# Reading a Mixed Surface: A Minibinder Against a Nitrospirota NTPase

Some protein surfaces ask for one kind of chemistry. This one asks for several at once: exposed aromatic rings, a glycine-rich loop with little side chain to hold, and acidic and basic residues set close together. A binder must cover the greasy parts without stranding charge, and answer each charge with its opposite.

The target is an NTPase from a Nitrospirota bacterium, and the binder is a 63-residue minibinder of three helices. The structures are computed models, and whether each change helped, hurt or left binding alone was likewise judged by computation, not by experiment.

Target sequence: MAADEKQLCVICAWRGTCNKKFSGGGGESLHCVDFVRDVSLKPPAVIKKANILLTGMPGVGKTTLIVKLAAEMISQMRLRPGGFYTHETREGFFRSGFKIFSLDGREGVLADTKLDSPHKVGKYGVDVKALEDIGVASLEAAISNKDIDVIIIDEIGRMEAISQRFKDAVLAALNSPKIVVATIQHEGNGYIFQIKNREDVKLIEVTEENRGKLAGDILSMLT

Starting binder sequence: MSLEERIRRIVEREFREVIEDYFRKNPGATRSDFLDYMYYLAESPEQYRMLKRLLDEYEERNR

Here is the predicted structure of the unmutated complex.
């Protein structure tokens, strides 16, 4: 009863203004008596399988865009995302590393200039175990989970490609019936080049000029 | 001289040193090998354009 009530709050007409869930107003009840389905919610859109890969120069805003896309897929299309994204960390004016975040709520350090690792990319030591336990595991779970509609991968790059398990999971995701939205390294050969050139991949370059309108364009490609 | 200009000069010097060191240690490497390996060196589009410009200069000097 309580689990069903919390699931229904997502589609309740009062979800934006209701304080009962946060104020404890329903704390003595196993069922919310004020539940009303939000009739303004659109039915789920009919969604086509697509593999959409976002490339572009370092720091152009690919992560910001893919996180925005994930949020809009949830709110506007009722899609349920899985997978992971990364975010840079800084010490002063300079980037010190990257953190990794799975959409199922785990996080860790992916790479850091101070990380002692046999795996290095540029100035960063790479924590391959964190990549696999958080990032790769989230992809593998998303591929097999019937409740996941779209797989988010940020980023398909040289750092992540240290892991063969990562490379295999990316190919499995691209080959699956699920939508894939990913970022991919701007420069690359071998594995990265092969992915960019797949016939079932739509490769889009993110630029300083187009990044503000790409989210809408990409969402329209899915419908 | 502004803080931005001082940081830019530091970054430019660092990029020159990294390019020279990379090709000294990897004499058979190509431009593409360097850019793929050092993708994470640039932190912004401006730095990435600077890196490519400095690499052009290096290649001209070492034809």
């Amino acid at each position: 009863m309580a689990a069903d009530e919390k699931q229904l709050c997502v589609i309740c007409a009062w979800r934006g203004t209701c304080n009962k869930k946060f104020s404890g107003g329903g704390g003595e009840s196993l069922h919310c008596v004020d539940f009303v389905r939000d009739v303004s919610l659109k039915p789920p859109a009919v969604i086509k399988k697509a593999n959409i890969l976002l490339t572009g120069m370092p720091g152009v805003g690919k992560t910001t865009l893919i996180v925005k896309l994930a949020a809009e897929m949830i709110s506007q299309m009722r899609l349920r995302p899985g997978g992971f994204y990364t975010h840079e960390t800084r010490e002063g004016f300079f980037r010190s590393g990257f953190k990794i975040f799975s959409l199922d709520g785990r996080e860790g350090v992916l790479a850091d200039t101070k990380l002692d690792s046999p795996h290095k990319v540029g100035k960063y030591g790479v924590d391959v175990k964190a990549l696999e336990d958080i990032g790769v595991a989230s992809l593998e779970a998303a591929i097999s989970n019937k409740d996941i509609d779209v797989i988010i991968i940020d980023e398909i790059g040289r750092m992540e490609a240290i892991s063969q398990r990562f490379k295999d999971a990316v190919l499995a995701a691209l080959n699956s019936p699920k939508i894939v939205v990913a970022t991919i390294q701007h420069e690359g050969n071998g594995y990265i080049f092969q992915i960019k050139n797949r016939e079932d991949v739509k490769l889009i370059e993110v630029t300083e000029e187009n990044r503000g309108k790409l989210a809408g364009d990409i969402l329209s490609m899915l419908t | 001289m502004s803080l931005e200009e001082r940081i830019r000069r530091i970054v430019e010097r660092e990029f020159r040193e990294v390019i020279e060191d990379y090709f000294r240690k990897n004499p058979g490497a190509t431009r593409s090998d360097f850019l793929d390996y050092m993708y994470y060196l640039a932190e912004s589009p401006e730095q990435y354009r600077m890196l490519k410009r400095l690499l052009d200069e290096y290649e001209e000097r070492n034809r």

On the target, F93 and F94 supply the aromatic patch, and G56 to K62 form the glycine-rich loop, a phosphate-binding motif in this protein family. R90, R95, K123 and R158 are basic; E187 and E208 are acidic. In the starting model, binder helix 1 lies near F93, helix 2 crosses the centre, and helix 3 faces the glycine-rich loop. Each round below tests edits on the working design, meaning the best one so far.

## 1. I7V

I7, on binder helix 1, packed against target F93. The edit trimmed this side chain while keeping it greasy.

Predicted affinity for the target, with the working design as reference, was maintained, and the working design stayed as it was. V7 still covered F93 and also reached F94. Both side chains are nonpolar, which probably explains why the exchange mattered so little.

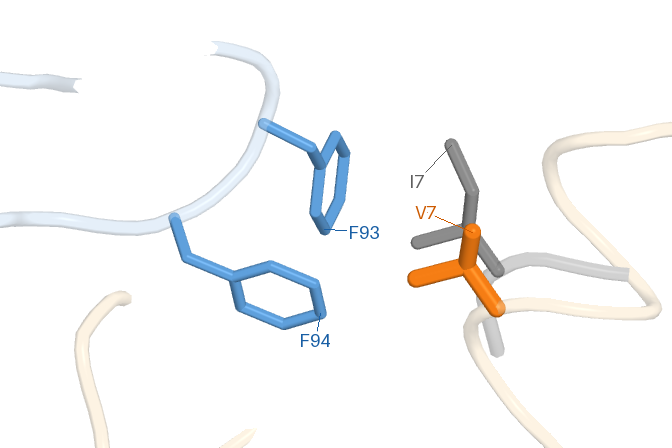
I7V beside target F93 and F94, with the old side chain in gray, the new one in orange and the target's residues in blue. Dashes in these pictures mark polar contacts in a single prediction; the description keeps to bonds found in a majority of the models.

## 2. Y39V, E43R and S44G

Y39, on helix 2, packed against P58, Q185 and H186 and hydrogen-bonded to K62. E43, in the loop after helix 2, formed salt bridges with R90 and K123. Its neighbour S44 made only slight contact with P58 and G59.

Taken together, these edits appeared strongly unfavorable to binding in the computed comparison, and they were dropped. The model gave no reliable placement, so no new contacts can be read. Arginine at 43 would put positive charge beside R90, R95 and K123, a likely source of repulsion, but the three edits cannot be separated.

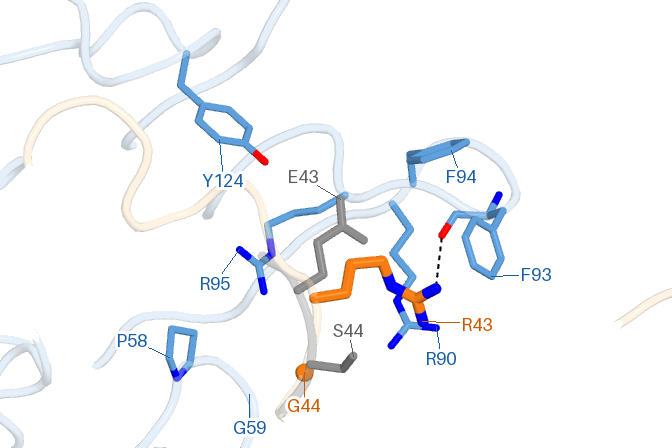
E43R and S44G near target P58, G59, R90, F93, F94, R95 and Y124.

## 3. L3K and E59L

L3, near the start of helix 1, grazed F93. E59, late in helix 3, had no steady contact with the target.

With both edits introduced, predicted binding improved, and the pair entered the working design. K3 now packed against F93, while L59 still touched nothing steadily. Lysine's long chain can lie along an aromatic ring while its charge stays near water, which may be the benefit, though E59L was not tested apart.

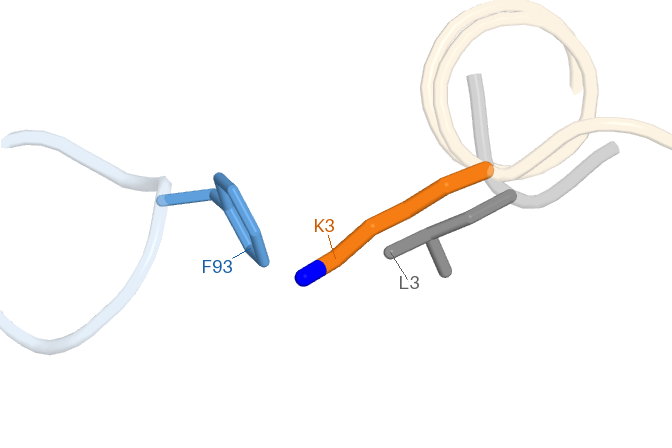
L3K beside target F93.

## 4. D36L

D36 sat mid-helix 2 in a polar pocket. It formed a salt bridge with R158, hydrogen-bonded to Q185 and to the backbone of N189, and packed against G188.

The L36 variant was predicted to lose a great deal of affinity, and D36 was kept. Leucine still packed against R158, and the binder's backbone kept its hydrogen bond to Q185, but the side chain's polar contacts were gone. The likely reason is plain: leucine cannot answer arginine's charge. The salt bridge between E43 and K123 also disappeared.

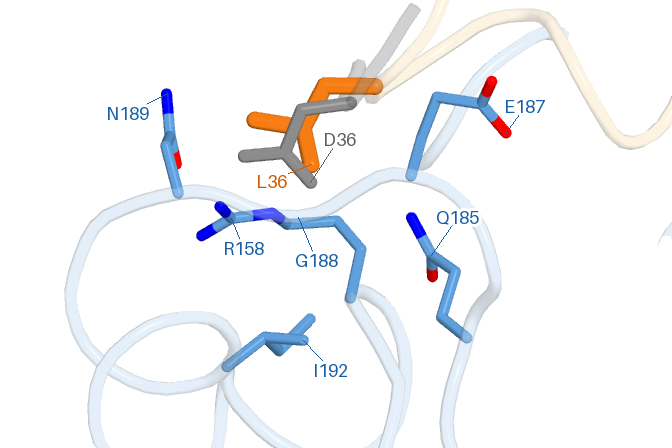
D36L among target R158, Q185, E187, G188, N189 and I192.

## 5. I10L and P45A

I10, on helix 1, brushed F94. P45, at the start of helix 3, packed against M57, G59, V60 and E208.

Where these edits were made, the binder's predicted affinity slipped, and neither was carried forward. L10 had no steady contact. A45 kept M57 and gained a backbone-to-backbone hydrogen bond with P58, but lost its packing on G59, V60 and E208. Alanine's smaller surface may account for part of the decline; the pair leaves the shares unknown.

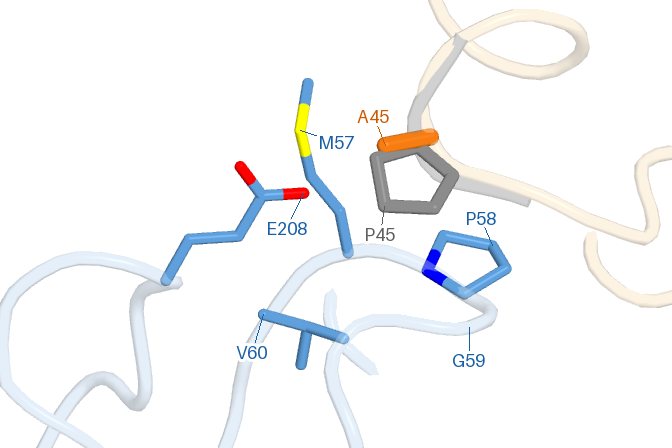
P45A against target M57, P58, G59, V60 and E208.

## 6. K3V

This edit returned to position 3 on helix 1, where K3 packed against F93. Valine is shorter and uncharged.

Predicted affinity for the target decreased relative to the working design, so K3 stayed. V3 still packed against F93, so the listed contacts do not explain the drop. Losing lysine's length and positive charge beside the ring is a reasonable suspicion.

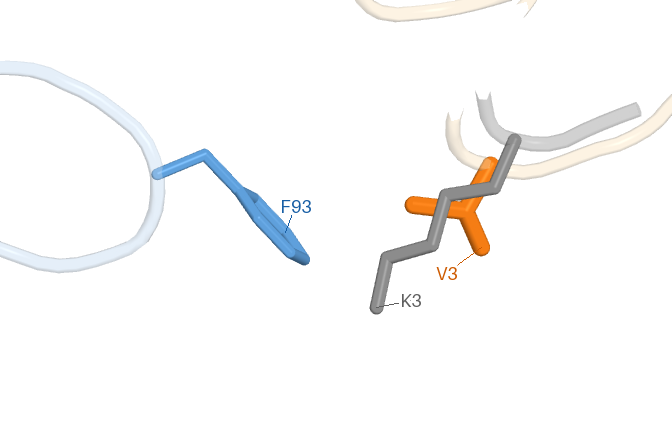
K3V beside target F93.

## 7. Y37H

Y37, on helix 2, lay at the edge of the site, lightly touching K120, V121 and G122.

The edit appeared favorable to binding in the computed comparison, and H37 joined the working design. Its own contacts remained light, now with V121, G122 and R158. Nearby, Y40 gained a hydrogen bond to E155, while Y48 lost one to E187. A smaller, more polar ring may suit this edge better, but the contacts give only weak support.

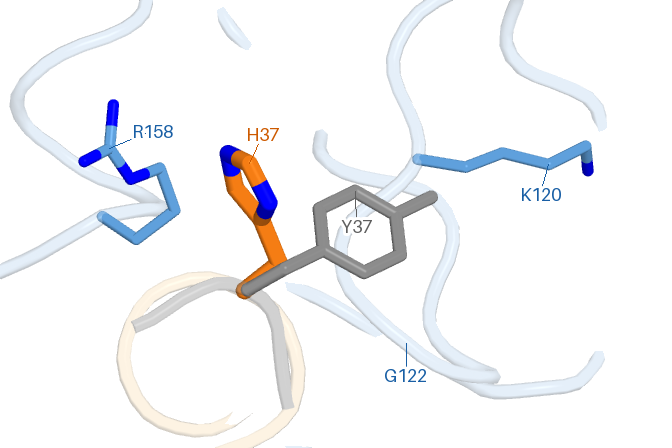
Y37H near target K120, G122 and R158.

## 8. R6Y, L41N and S44T

R6, on helix 1, and L41, at the end of helix 2, had no steady target contact. S44, in the following loop, grazed P58 and G59.

With the three edits introduced, predicted binding improved, and all were carried forward. Y6 packed against F93. N41 packed against G122 and K123, and its side chain hydrogen-bonded to K123's backbone. T44 touched the loop as lightly as serine had. Asparagine can form hydrogen bonds that leucine's side chain cannot, a plausible contribution, though the round does not isolate it.

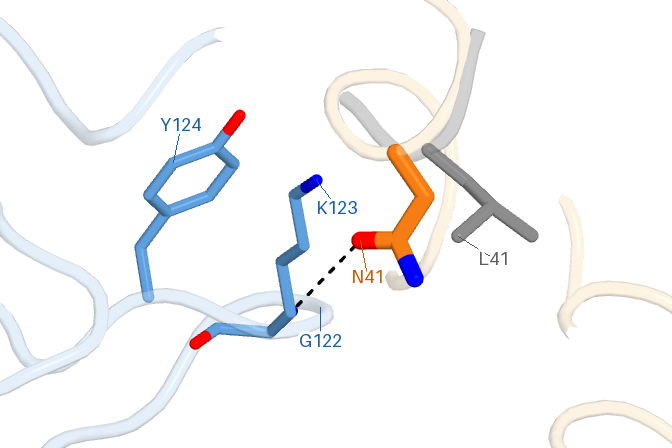
L41N near target G122, K123 and Y124.

## 9. L35A, E43D and Y48I

L35, on helix 2, packed against E187. E43 held R90 and K123 by salt bridges and hydrogen-bonded to R95's backbone. Y48, on helix 3, packed against M57, P58 and E187, with a hydrogen bond to E187.

The triple variant was predicted to lose affinity heavily, and the working design was unchanged. No trustworthy pose emerged, so the new contacts are unknown. Aspartate keeps the charge of glutamate on a shorter chain, and isoleucine lacks tyrosine's ring; either change could have hurt, as could the loss of leucine's bulk.

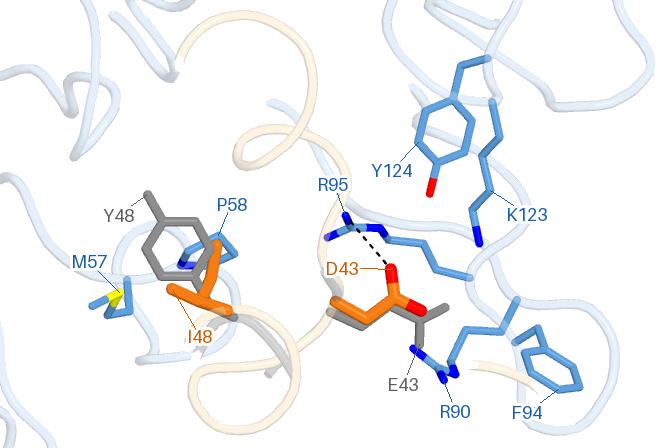
E43D and Y48I near target M57, P58, R90, F94, R95, K123 and Y124.

## 10. Y6L

Y6, on helix 1, packed against F93. Leucine kept the position nonpolar but removed the ring.

Where this edit was made, the binder's predicted affinity was preserved, and Y6 was retained. L6 made no steady contact with the target, while P45 added packing against E208. The lost contact with F93 therefore seems to have been worth little.

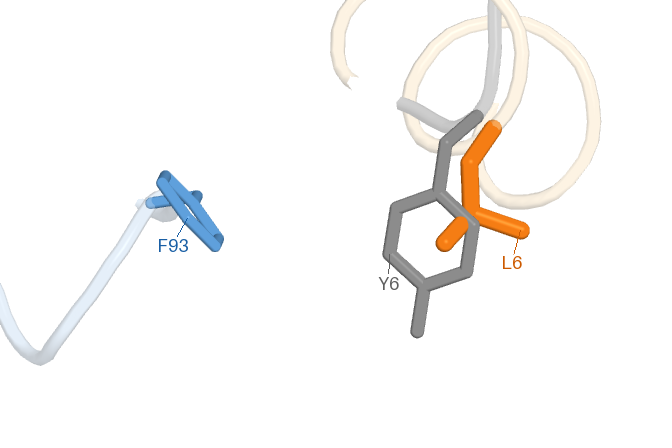
Y6L beside target F93.

## 11. Y39I, E43L and Y48W

Y39 packed against P58, Q185 and H186 and hydrogen-bonded to K62 and to G56's backbone. E43 still bridged R90 and K123, and Y48 still covered M57, P58 and E187.

Predicted affinity fell far below that of the working design, and none of the edits was kept. Again the model offered no dependable placement. Isoleucine and leucine cannot replace the hydrogen bonds and charge lost at 39 and 43, a likely cause; W48 cannot be judged from this combination.

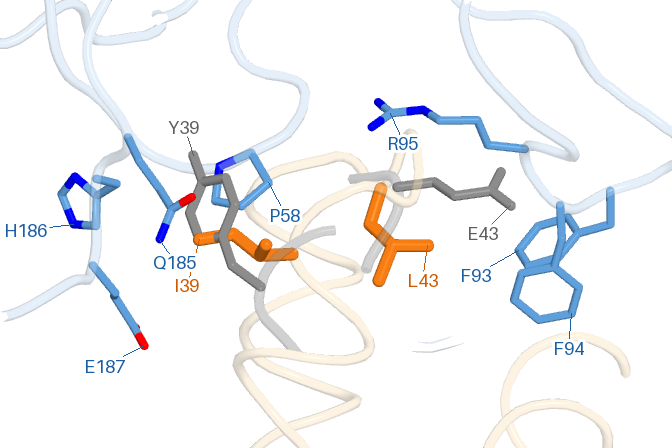
Y39I and E43L near target P58, F93, F94, R95, Q185, H186 and E187.

## 12. Y6I, S32A and D33V

Y6 packed against F93. S32 and D33, at the start of helix 2, each hydrogen-bonded to N189.

Together the edits appeared inconsequential for binding in the computed comparison, and the working design stood. I6 and A32 had no steady contact, and V33 only grazed N189. The hydrogen bonds to N189 may add little here, though offsetting effects cannot be excluded.

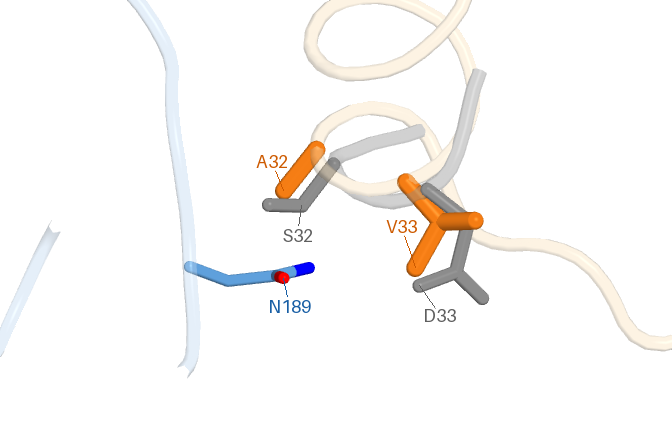
S32A and D33V near target N189.

## 13. K3A, P45L and Y48H

K3 packed against F93, P45 against M57, G59 and V60, and Y48 against M57, P58 and E187, with a hydrogen bond to E187.

With these edits introduced, predicted binding declined sharply, and all three were set aside. A3 lost F93. L45 held M57 and E208 but not G59 or V60, and H48 kept only P58. Reduced packing along the glycine-rich loop is a likely factor, without showing which edit cost most.

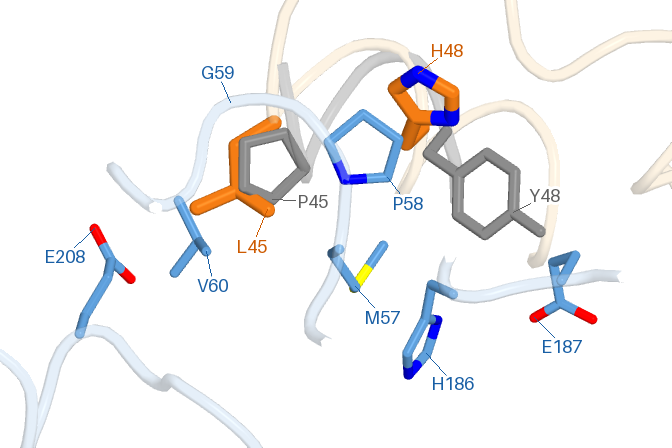
P45L and Y48H near target M57, P58, G59, V60, H186, E187 and E208.

## 14. Y40H

Y40, on helix 2, packed against F98, Y124, M159 and Q185. Its side chain hydrogen-bonded to E155 and Q185, and its backbone to R95.

The Y40H variant was predicted to gain affinity, and it became the working design. H40 gave up Q185 but kept F98, Y124, M159, the hydrogen bond to E155 and the backbone link to R95. Histidine, a smaller polar ring, may simply fit here with less strain; the contacts alone do not show why it should be better.

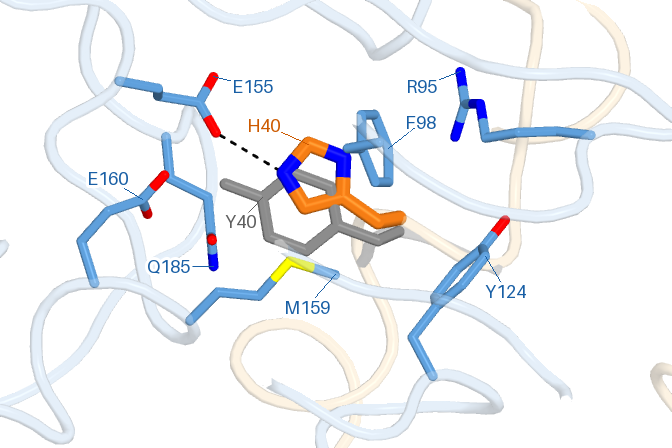
Y40H near target R95, F98, Y124, E155, M159, E160 and Q185.

## 15. V11A and M50Q

V11, on helix 1, brushed F94. M50, on helix 3, had no steady target contact.

Predicted affinity was preserved with both edits in place, and the working design was left alone. Neither A11 nor Q50 touched the target steadily. Both positions lie at the margin of the interface, which fits the flat result.

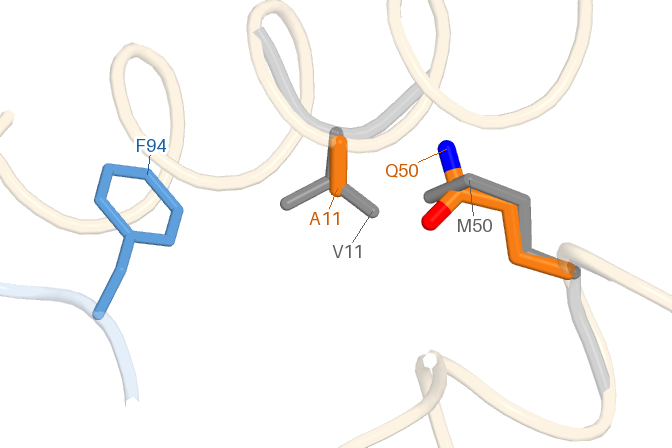
V11A and M50Q, with target F94 shown.

## 16. I10T, M38H and Y48W

I10 packed against F94 from helix 1, M38 against G122 from helix 2, and Y48 against M57, P58 and E187 from helix 3.

Relative to the working design, predicted affinity increased, and all three edits were adopted. T10 still packed against F94, H38 only grazed G122, and W48 held the same three residues as tyrosine. Y6 also reached F94, while E43 lost its salt bridge with K123. Tryptophan's broader aromatic surface may help over M57 and P58, but the gain belongs to the set.

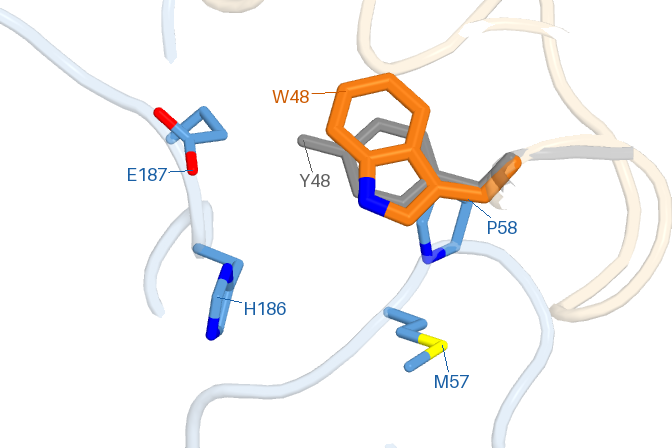
Y48W near target M57, P58, H186 and E187.

## 17. T44L

T44, in the loop between helices 2 and 3, made slight contact with P58 and G59. Leucine offered more greasy surface.

The edit appeared to make no difference to predicted binding, and T44 remained. L44 touched the same residues just as lightly, so the added bulk seems to have found little to cover.

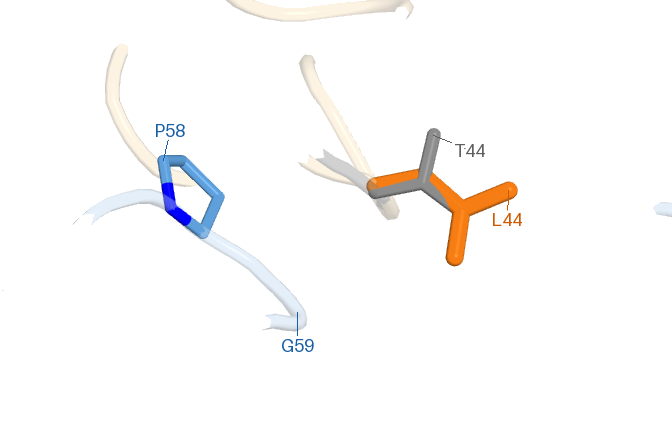
T44L near target P58 and G59.

## The final design

The best design overall was the one adopted in round 16, predicted to bind far better than the starting binder.

Final binder sequence: MSKEEYIRRTVEREFREVIEDYFRKNPGATRSDFLDHHYHNAETPEQWRMLKRLLDEYLERNR

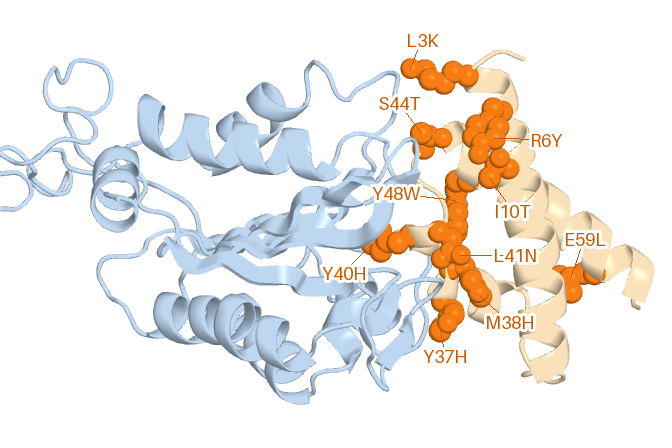
The whole final complex, with the target in pale blue, the binder in pale orange and the side chains that differ from the start as orange spheres.

## What this target wants from a binder

The predictions favor an acidic side chain at 36, where D36 meets R158, Q185 and N189; this is the clearest lesson, because D36L was tested alone. They also favor keeping E43 near R90 and R95. Arginine, aspartate and leucine there all appeared in strongly unfavorable sets, though never alone. Y39, which reaches K62 and the glycine-rich loop, carries the same caution: valine and isoleucine fared badly only in company.

Along that loop, P45 and a broad aromatic at 48 look valuable. Alanine and leucine at 45, and isoleucine and histidine at 48, came only in losing combinations, while tryptophan at 48 appeared in both a losing and a winning one. Against F93, lysine at 3 was favored over valine, but position 6 tolerated the loss of its ring. Histidine was favored over tyrosine at both 37 and 40, and asparagine at 41 arrived within a favorable set.

What to avoid, then, is greasy replacement of the central polar residues, positive charge facing the arginines, and thinner packing over the glycine-rich loop. Positions 7 and 44 offer more freedom: small changes there shifted little in the predictions.